The target is a bacterial HEPN domain-containing protein.

Target sequence: MKHMGRYGDWLRQAENDLEWAEHSMKGGFFSQVCFICQQCAEKALKGYCLFKGFDQIRTHSLFRIVKDLGENGMLEKHARQLDIYYISARYPDAFPDGAPFDILTEEQGDLALRAAKEILQEIKKRIQNC

Starting minibinder sequence: SSAAIKKEVESFLKVARFNTLSLRALRDADGEYKELVEFLRQDALNALREHLKVIAKVKDDPEFAEAARKEVLEKIEQLQ

A model of the two together, with the target as the first chain:
């Protein structure tokens, strides 16, 4: 009972986002890396929800999605780590002068890339094993 | 070496500055994010407390170590 085309489109877009984040990392655009990685993970998780037969996911919160999936452990930890980038964007006054470019660093970009890649790899593995 | 440890401390503080600013701004987040923000706050507090042990390993630069420790303690206070 798989939605072959729809979930696959989400996963392909997630893969494209991850490639974009990797190129942005090489260019030193660390704030973009962090935000793209959150988007990559969101698409991967939404694709997985469609694969499992869920109708629609309206939240942008990775933490909420993984809780609804009954996930704890690695996926939940990475989801929490990436979610801060999305929810911080909802409160633009959270950052003083200098904006995310000056605050988000190579270290955060590296952590974000690892989290997004591990989420995507785990989702692809679970789909393959079904 | 103390040089490697100091670099680790500097990298940690960069991440901690962003996380602390974000979490303080999100303290009034709406209902769907409220539970998430609490988990993230506890994650940050735990990381800050553990990093005091890393800072304590800096023996050859007590001025650096004291400044780093002070910043960590200030962030703990801001998040509690």
């Amino acid at each position: 009972m798989k939605h072959m085309g729809r979930y696959g489109d989400w996963l392909r877009q997630a893969e494209n986002d991850l490639e974009w984040a990797e190129h942005s990392m090489k260019g030193g655009f660390f704030s973009q890396v962090c935000f793209i990685c959150q988007q990559c993970a969101e698409k991967a998780l939404k694709g997985y929800c469609l694969f499992k037969g869920f109708d629609q996911i309206r939240t942008h919160s990775l933490f909420r999605i993984v809780k609804d999936l009954g996930e704890n452990g690695m996926l939940e930890k990475h989801a929490r780590q990436l979610d801060i980038y999305y929810i911080s964007a909802r409160y633009p006054d959270a950052f003083p002068d200098g904006a995310p470019f000056d605050i988000l660093t190579e270290e955060q970009g590296d952590l974000a890339l690892r989290a997004a890649k591990e989420i995507l790899q785990e989702i692809k593995k679970r789909i393959q094993n079904c | 070496s103390s040089a490697a440890i100091k670099k680790e401390v500097e990298s940690f503080l960069k991440v901690a500055r962003f996380n602390t600013l974000s979490l303080r701004a999100l303290r009034d987040a709406d209902g769907e994010y409220k539970e998430l923000v609490e988990f993230l706050r506890q994650d940050a507090l735990n990381a800050l407390r553990e990093h005091l042990k890393v800072i304590a390993k800096v023996k050859d630069d007590p001025e650096f170590a004291e400044a780093a420790r002070k910043e960590v303690l200030e962030k703990i206070e801001q998040l509690q």

All structures and effects on binding described here come from computation, and none has been measured.

## Variant 1: Y33D

According to the prediction, Y33D makes the binder no better or worse at holding the target. Tyr33, on the binder's second helix, lies against target Ser61, Ile87 and Arg90. Aspartate keeps the Ile87 contact, forms a salt bridge with Arg90 and hydrogen-bonds to target Tyr91. These polar interactions appear to compensate for the lost ring without adding more. The starting sequence remains the working design.

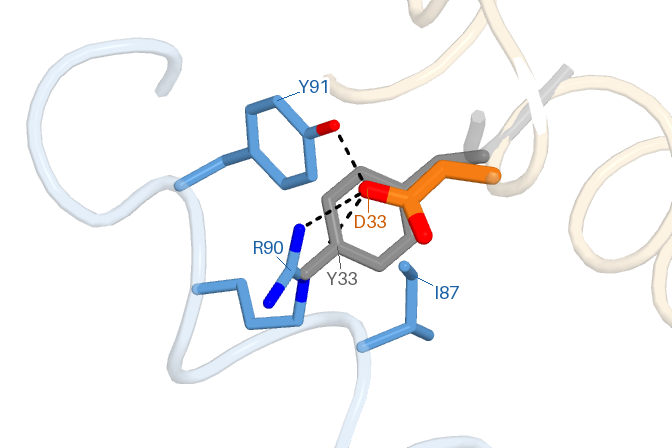
Y33D near target Ile87, Arg90 and Tyr91, with the old binder laid onto the new pose, the old side chain gray, the new one orange and target residues blue. These views use one predicted model apiece and draw its polar contacts as dashes; the text goes by what most predictions agree on, which may be fewer bonds.

## Variant 2: E32N

If E32N is introduced, binding is predicted to weaken sharply. Glu32 on binder helix 2 only grazes target Thr59, and the variant has no reliable bound model, so contacts do not explain the loss. Removing the negative charge may matter, since the target site carries several basic residues. Glu32 stays.

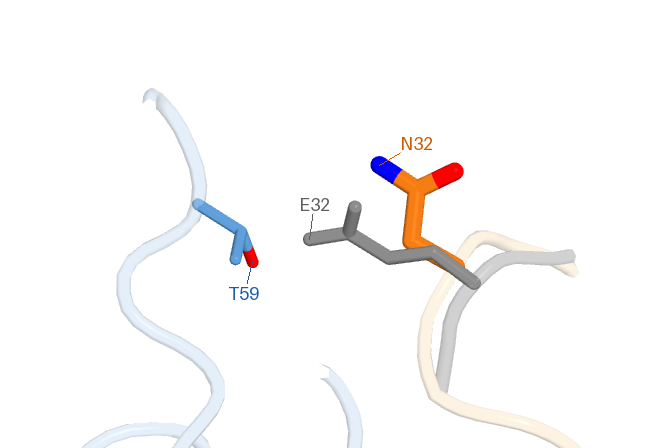
E32N beside target Thr59, with the variant laid onto the earlier pose.

## Variant 3: K14Q + L36W

Grafting K14Q + L36W onto the working design loosens its predicted grip. Binder Lys14 on helix 1 rests against target Thr105, while binder Leu36 on helix 2 sits among target Phe63, Arg80 and Asp83. The variant cannot be placed with confidence. Tryptophan may be too bulky for that space, but the lost lysine charge could also contribute. Neither mutation is kept.

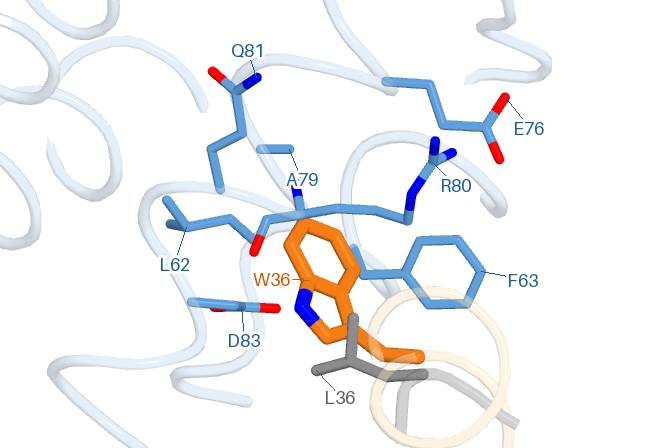
L36W overlaid on the earlier pose, near target Phe63, Arg80 and Asp83.

## Variant 4: F18L + E32M

The prediction has F18L + E32M making the binder worse at holding the target. Phe18 on binder helix 1 nestles among target Ile84, Tyr85, Phe95, Ile103, Leu104 and Gln108, a largely hydrophobic pocket that leucine would probably fill less well. However, the variant also loses the charge at binder position 32 and yields no dependable pose, so the cause is unresolved. Both mutations are dropped.

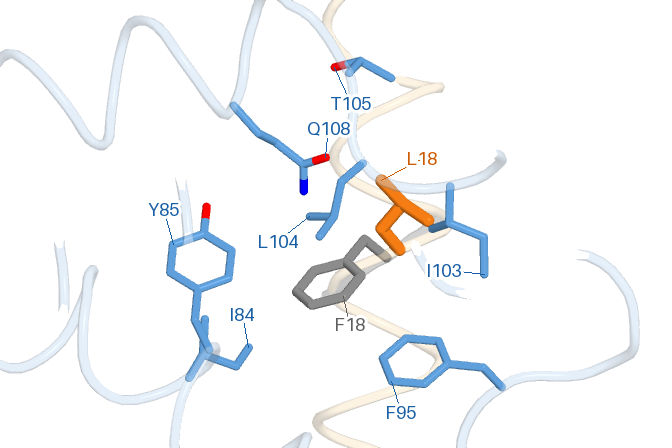
F18L overlaid on the earlier pose, among target Ile84, Tyr85, Phe95, Ile103 and Leu104.

## Variant 5: A25S + L26I + L36D

With A25S + L26I + L36D introduced, binding is expected to weaken. On binder helix 1, Ala25 touches target Ala94, and Leu26 meets target Ile87 and Tyr91. The mutations add a hydroxyl and a branch near the backbone at these sites, and replace the leucine against target Phe63 with a charge. Any of them could disturb nonpolar packing, but the new pose is too uncertain to say which. The working design is unchanged.

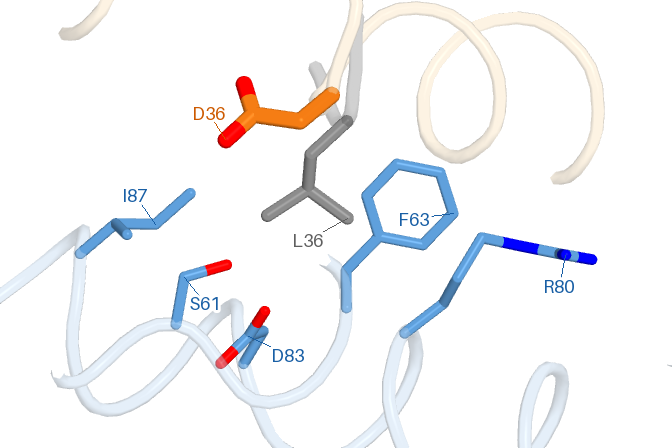
L36D overlaid on the earlier pose, near target Phe63, Arg80, Asp83 and Ile87.

## Variant 6: F39E + L40F

Adding F39E + L40F to the working design loosens its modelled grip. On binder helix 2, Phe39 lies against target Phe63 and Arg80, and Leu40 against target Arg80 and Ile84. No trustworthy pose emerges for the variant. Glutamate may be a poor partner for the Phe63 ring, or phenylalanine may crowd binder position 40. The pair is set aside.

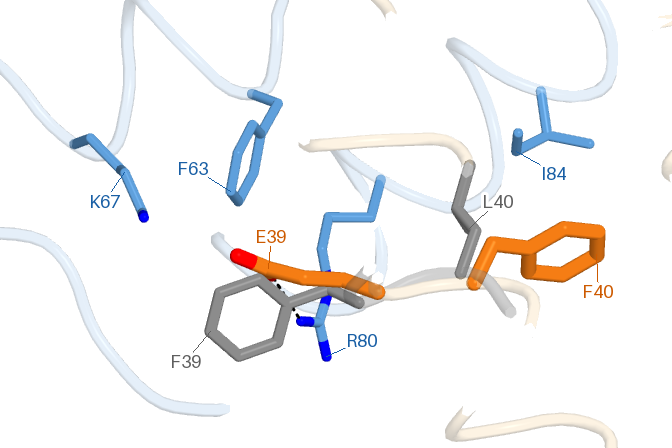
F39E + L40F with target Phe63, Lys67, Arg80 and Ile84.

## Variant 7: S22I + F39A

According to the prediction, S22I + F39A makes the binder better at holding the target. At position 22 on binder helix 1, isoleucine gives up serine's hydrogen bond to target Ser88 and fits against target Ile84, Ser88 and Phe95. Binder Ala39 still touches target Phe63 but no longer reaches Arg80. The gain could reflect extra nonpolar contact at one site or relief from a bulky ring at the other. Both mutations enter the working design.

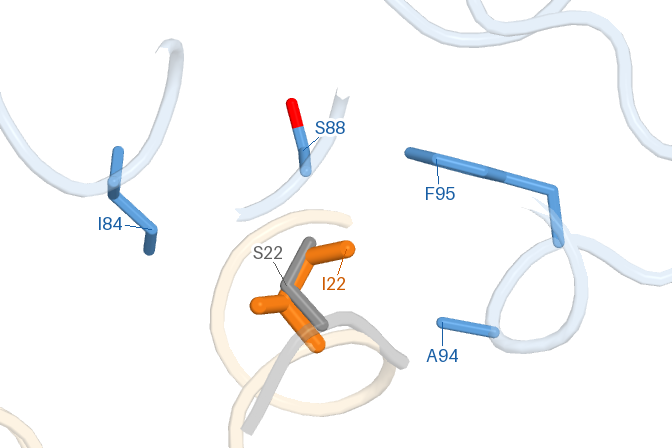
S22I with target Ile84, Ser88, Ala94 and Phe95.

## Variant 8: Y33E

If Y33E is introduced, predicted binding stays about the same. In the current working design, binder Tyr33 contacts only target Ile87, and glutamate exchanges this for a hydrogen bond to target Tyr91. As with aspartate, the trade looks even, suggesting that the ring is dispensable. The mutation is not adopted.

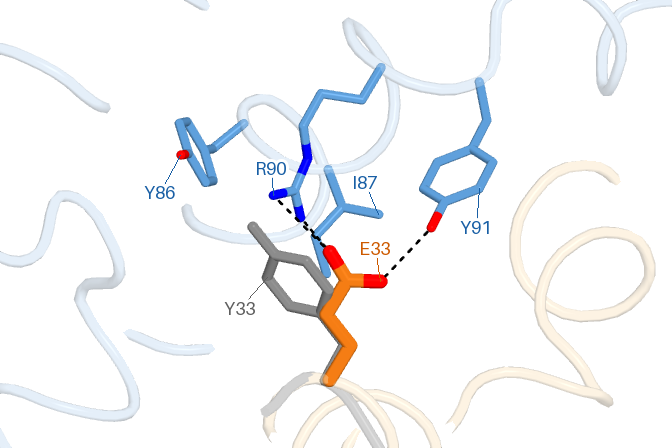
Y33E with target Tyr86, Ile87, Arg90 and Tyr91.

## Variant 9: L26A + Y33D + A39V

Grafting L26A + Y33D + A39V onto the working design improves its predicted grip. Binder Ala26 withdraws from target Ile87 while staying against Tyr91. Binder Asp33 forms a salt bridge with target Arg90 and a hydrogen bond with Tyr86, and binder Val39 reaches both Phe63 and Arg80 on the target. Elsewhere, binder Glu35 pairs with target Arg64, while binder Ser11 loses its hydrogen bond to target Glu107.

Y33D alone is neutral in the starting design, so the benefit may come from the resized nonpolar side chains or from the combination. All three mutations are carried forward.

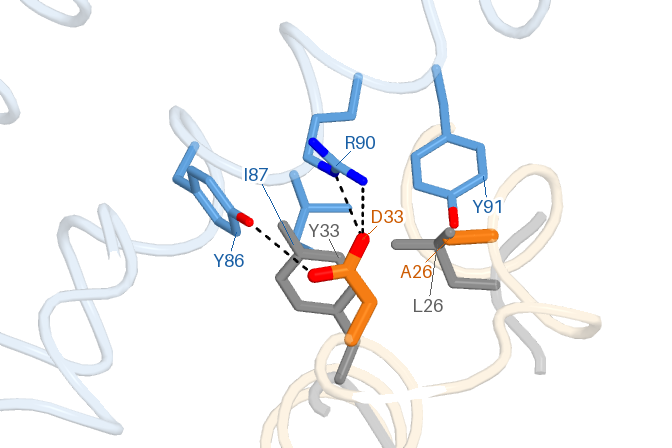
Y33D + L26A with target Tyr86, Ile87, Arg90 and Tyr91.

## Variant 10: A29D + V39F

By the prediction, A29D + V39F leaves the binder worse at holding the target. Ala29 in the binder's loop only brushes target Tyr91, whereas aspartate hydrogen-bonds to it and forms a salt bridge with target Arg90. Binder Phe39 meets the same target residues as valine, Phe63 and Arg80. The contacts alone do not explain the decline. The larger ring may fit less comfortably, or a new acid may compete with binder Asp33 for the same arginine. Neither mutation is retained.

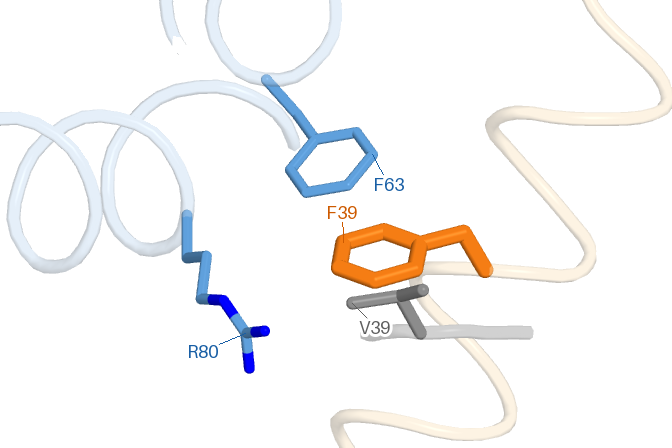
V39F with target Phe63 and Arg80.

## Variant 11: K14F + V39A

If the binder takes on K14F + V39A, binding is predicted to weaken. Phenylalanine at binder position 14 keeps the contact with target Thr105 but cannot replace lysine's salt bridge to target Glu107. Binder Ala39 stays against target Phe63 and trades packing against Arg80 for a backbone hydrogen bond. Either the missing charge pair or the reduced packing could be responsible. The working design keeps Lys14 and Val39.

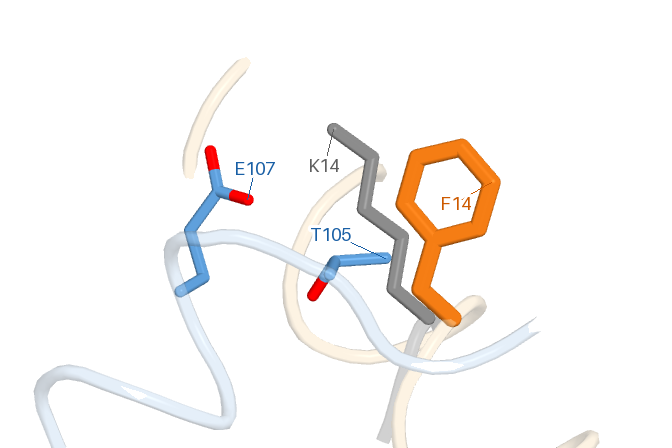
K14F with target Thr105 and Glu107.

## Variant 12: L40W

According to the prediction, L40W makes the binder much worse at holding the target. Binder Leu40 sits against target Arg80 and Ile84. Tryptophan instead lies against target Asp83 and Ile87 and hydrogen-bonds to the Arg80 backbone. Binder Leu21, Leu23 and Asp33 also lose their links to target Phe95, Ile84 and Tyr86, respectively. The indole seems too large to fit without unsettling contacts on both helices, so Leu40 stays.

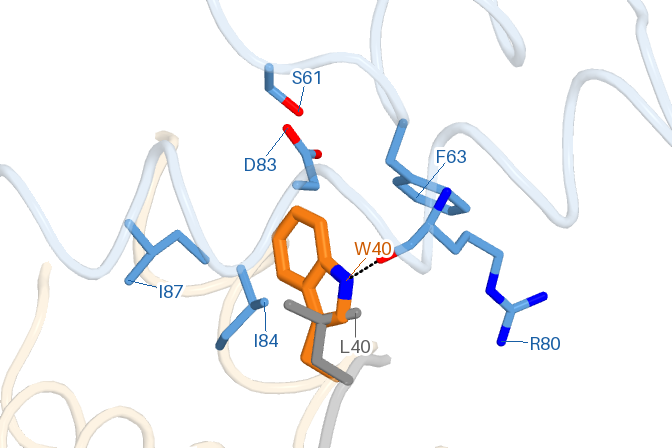
L40W with target Arg80, Asp83, Ile84 and Ile87.

## Variant 13: F18I + L23A + E35H

Once F18I + L23A + E35H is introduced, binding is expected to weaken. Binder Ile18 reaches only target Ile103 and Gln108, leaving most of the phenylalanine's pocket untouched. Binder Ala23 loses target Ile84, and binder His35 gives up both the contact with target Phe63 and the salt bridges to Arg64 and Lys67. Each mutation removes interactions, so none can be singled out, although the result again fits a preference for the ring at position 18. None is kept.

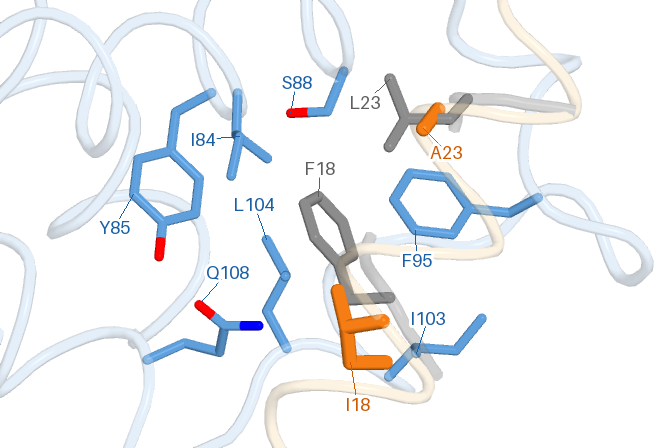
F18I + L23A with target Ile84, Tyr85, Phe95, Ile103 and Gln108.

## Variant 14: A29I + E32D

Grafting A29I + E32D onto the working design leaves its predicted grip essentially unchanged. Ile29 in the binder's loop makes fuller contact with target Tyr91. Binder Asp32 loses the hydrogen bond that glutamate makes to target Thr59 in this design and only skims Arg64. The effects may cancel, or both may be small because the negative charge is preserved. The working design stands.

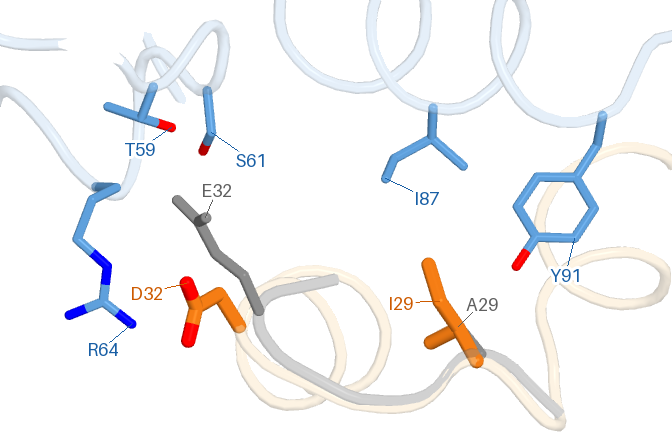
E32D + A29I with target Thr59, Arg64 and Tyr91.

## Variant 15: A29I + E32D + L36G

In the prediction, A29I + E32D + L36G makes the binder neither better nor worse at holding the target. Binder Leu36 contacts target Phe63, Asp83, Tyr86 and Ile87, whereas glycine scarcely reaches Phe63. Comparison with the previous variant suggests that the leucine is surprisingly expendable in this setting. New contacts may compensate, as binder Ile29, Ala25 and Leu40 reach target Arg90, Tyr91 and Asp83, respectively. These mutations are not carried forward.

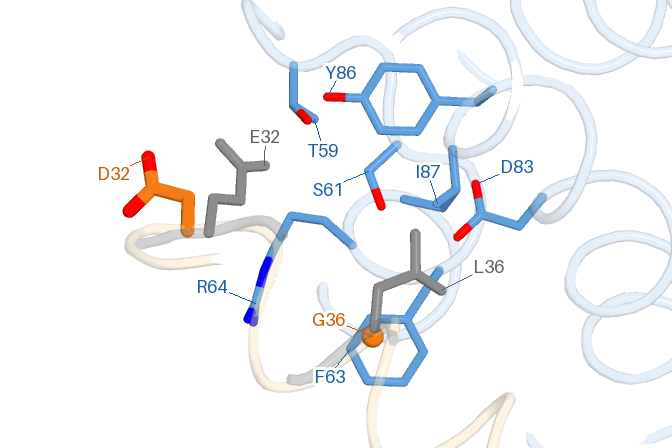
L36G + E32D with target Thr59, Phe63, Arg64, Asp83, Tyr86 and Ile87.

## Variant 16: A47E

If A47E is introduced, computed binding stays about the same. Neither alanine nor glutamate at this position on binder helix 2 makes lasting contact with the target, which probably explains why the added charge has so little effect. Ala47 remains.

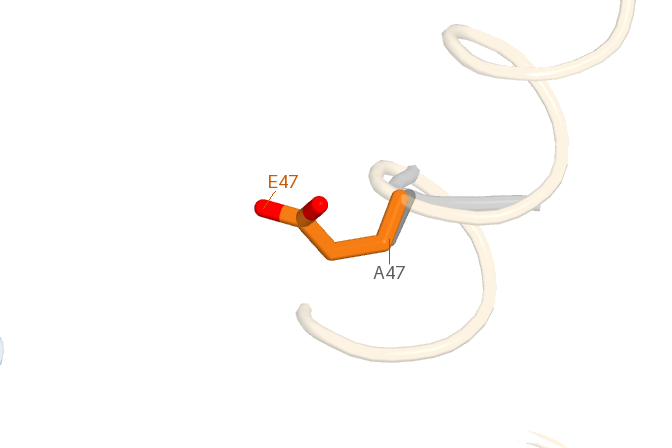
A47E, with no target residue close enough to be drawn.

## Variant 17: I22S

Placing I22S in the working design improves its modelled grip. Binder Ser22 gives up isoleucine's contacts with target Ile87 and Phe95, stays against Ile84 and Ser88, and hydrogen-bonds to the Ser88 backbone. Binder Ala29 and Asp33 also gain interactions with target Tyr91. A small polar side chain may let this part of the binder seat more closely. This hints that F39A drives the gain in variant 7, though the surrounding sequence differs. Ser22 returns to the working design.

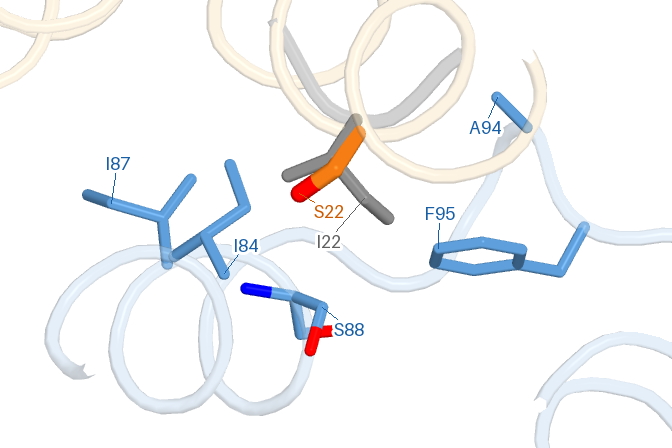
I22S with target Ile84, Ile87, Ser88 and Phe95.

## Variant 18: L36D

According to the prediction, L36D makes the binder far worse at holding the target. Binder Asp36 gains a salt bridge to target Arg64 and a hydrogen bond to Tyr86, but abandons leucine's packing against target Phe63, Asp83 and Ile87. Binder Ser22 also loses its hold on target Ser88. Since glycine is tolerated in variant 15, the likelier problem is the charge, which is costly to bury on a largely nonpolar patch beside target Asp83. Leu36 is retained.

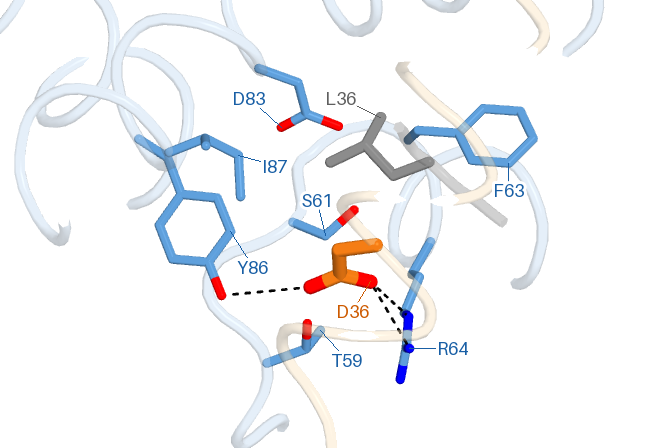
L36D with target Ser61, Phe63, Arg64, Asp83, Tyr86 and Ile87.

## Variant 19: A26I

If A26I is introduced, binding is predicted to weaken greatly. Binder Ile26 keeps the contact with target Tyr91 and adds Ile87. Further along helix 1, however, binder Phe18 loses target Ser88 and Phe95, and binder Asn19 loses target Ile84. The bulkier, branched side chain plausibly acts as a wedge that shifts the helix. Ala26 stays.

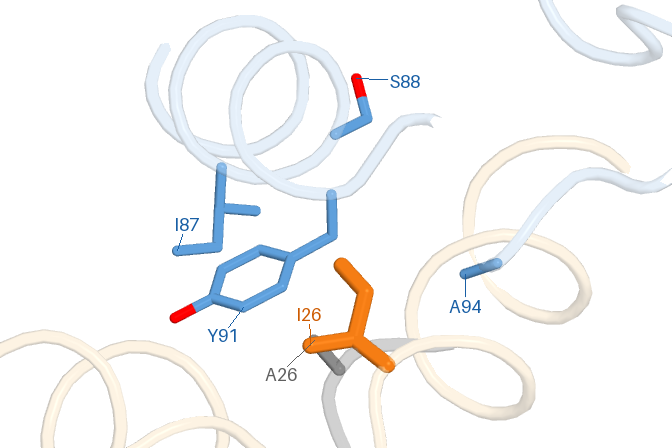
A26I with target Ile87, Ser88, Tyr91 and Ala94.

## The final design and the target's preferences

The best design overall is variant 17, which differs from the start by L26A + Y33D + F39V and is predicted to bind far better.

Final sequence: SSAAIKKEVESFLKVARFNTLSLRAARDADGEDKELVEVLRQDALNALREHLKVIAKVKDDPEFAEAARKEVLEKIEQLQ

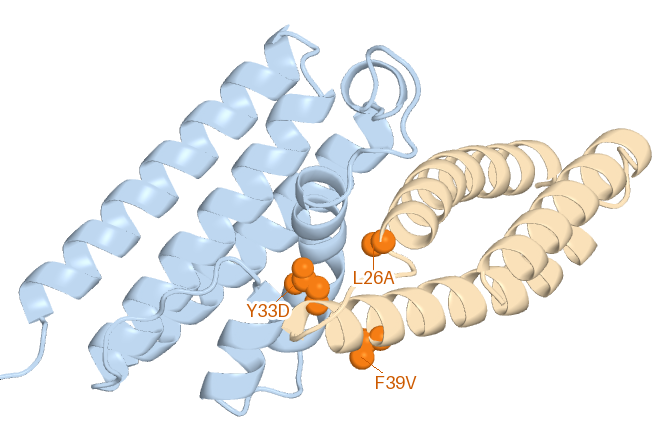
The whole final complex, with the target pale blue, the binder pale orange and the side chains that differ from the start as orange spheres.

On binder helix 1, the predictions favor an aromatic anchor followed by small side chains. Phe18 fills the pocket formed by target Ile84, Tyr85, Phe95, Ile103 and Leu104, although its replacements appear only alongside other mutations. Single mutations give firmer support to serine at position 22, bonded to the backbone of target Ser88, and to alanine at position 26, against target Tyr91. Isoleucine fares worse at both.

On binder helix 2, they favor moderately sized nonpolar residues facing target Phe63, Arg80, Ile84 and Ile87: leucine at positions 36 and 40 and, on evidence from combined mutations only, valine at 39. Around this core, binder Lys14, Asp33, Glu35 and Asp43 pair with target Glu107, Arg90, Lys67 and Arg80, respectively, though no one pair is shown to be essential. An acid at binder position 32 also seems worth keeping despite its sparse contacts.

The clearest things to avoid in the binder are isoleucine at 26, asparagine at 32, aspartate at 36 and tryptophan at 40. In these predictions, a new hydrogen bond or salt bridge does not make up for excess bulk or a misplaced charge in the nonpolar core.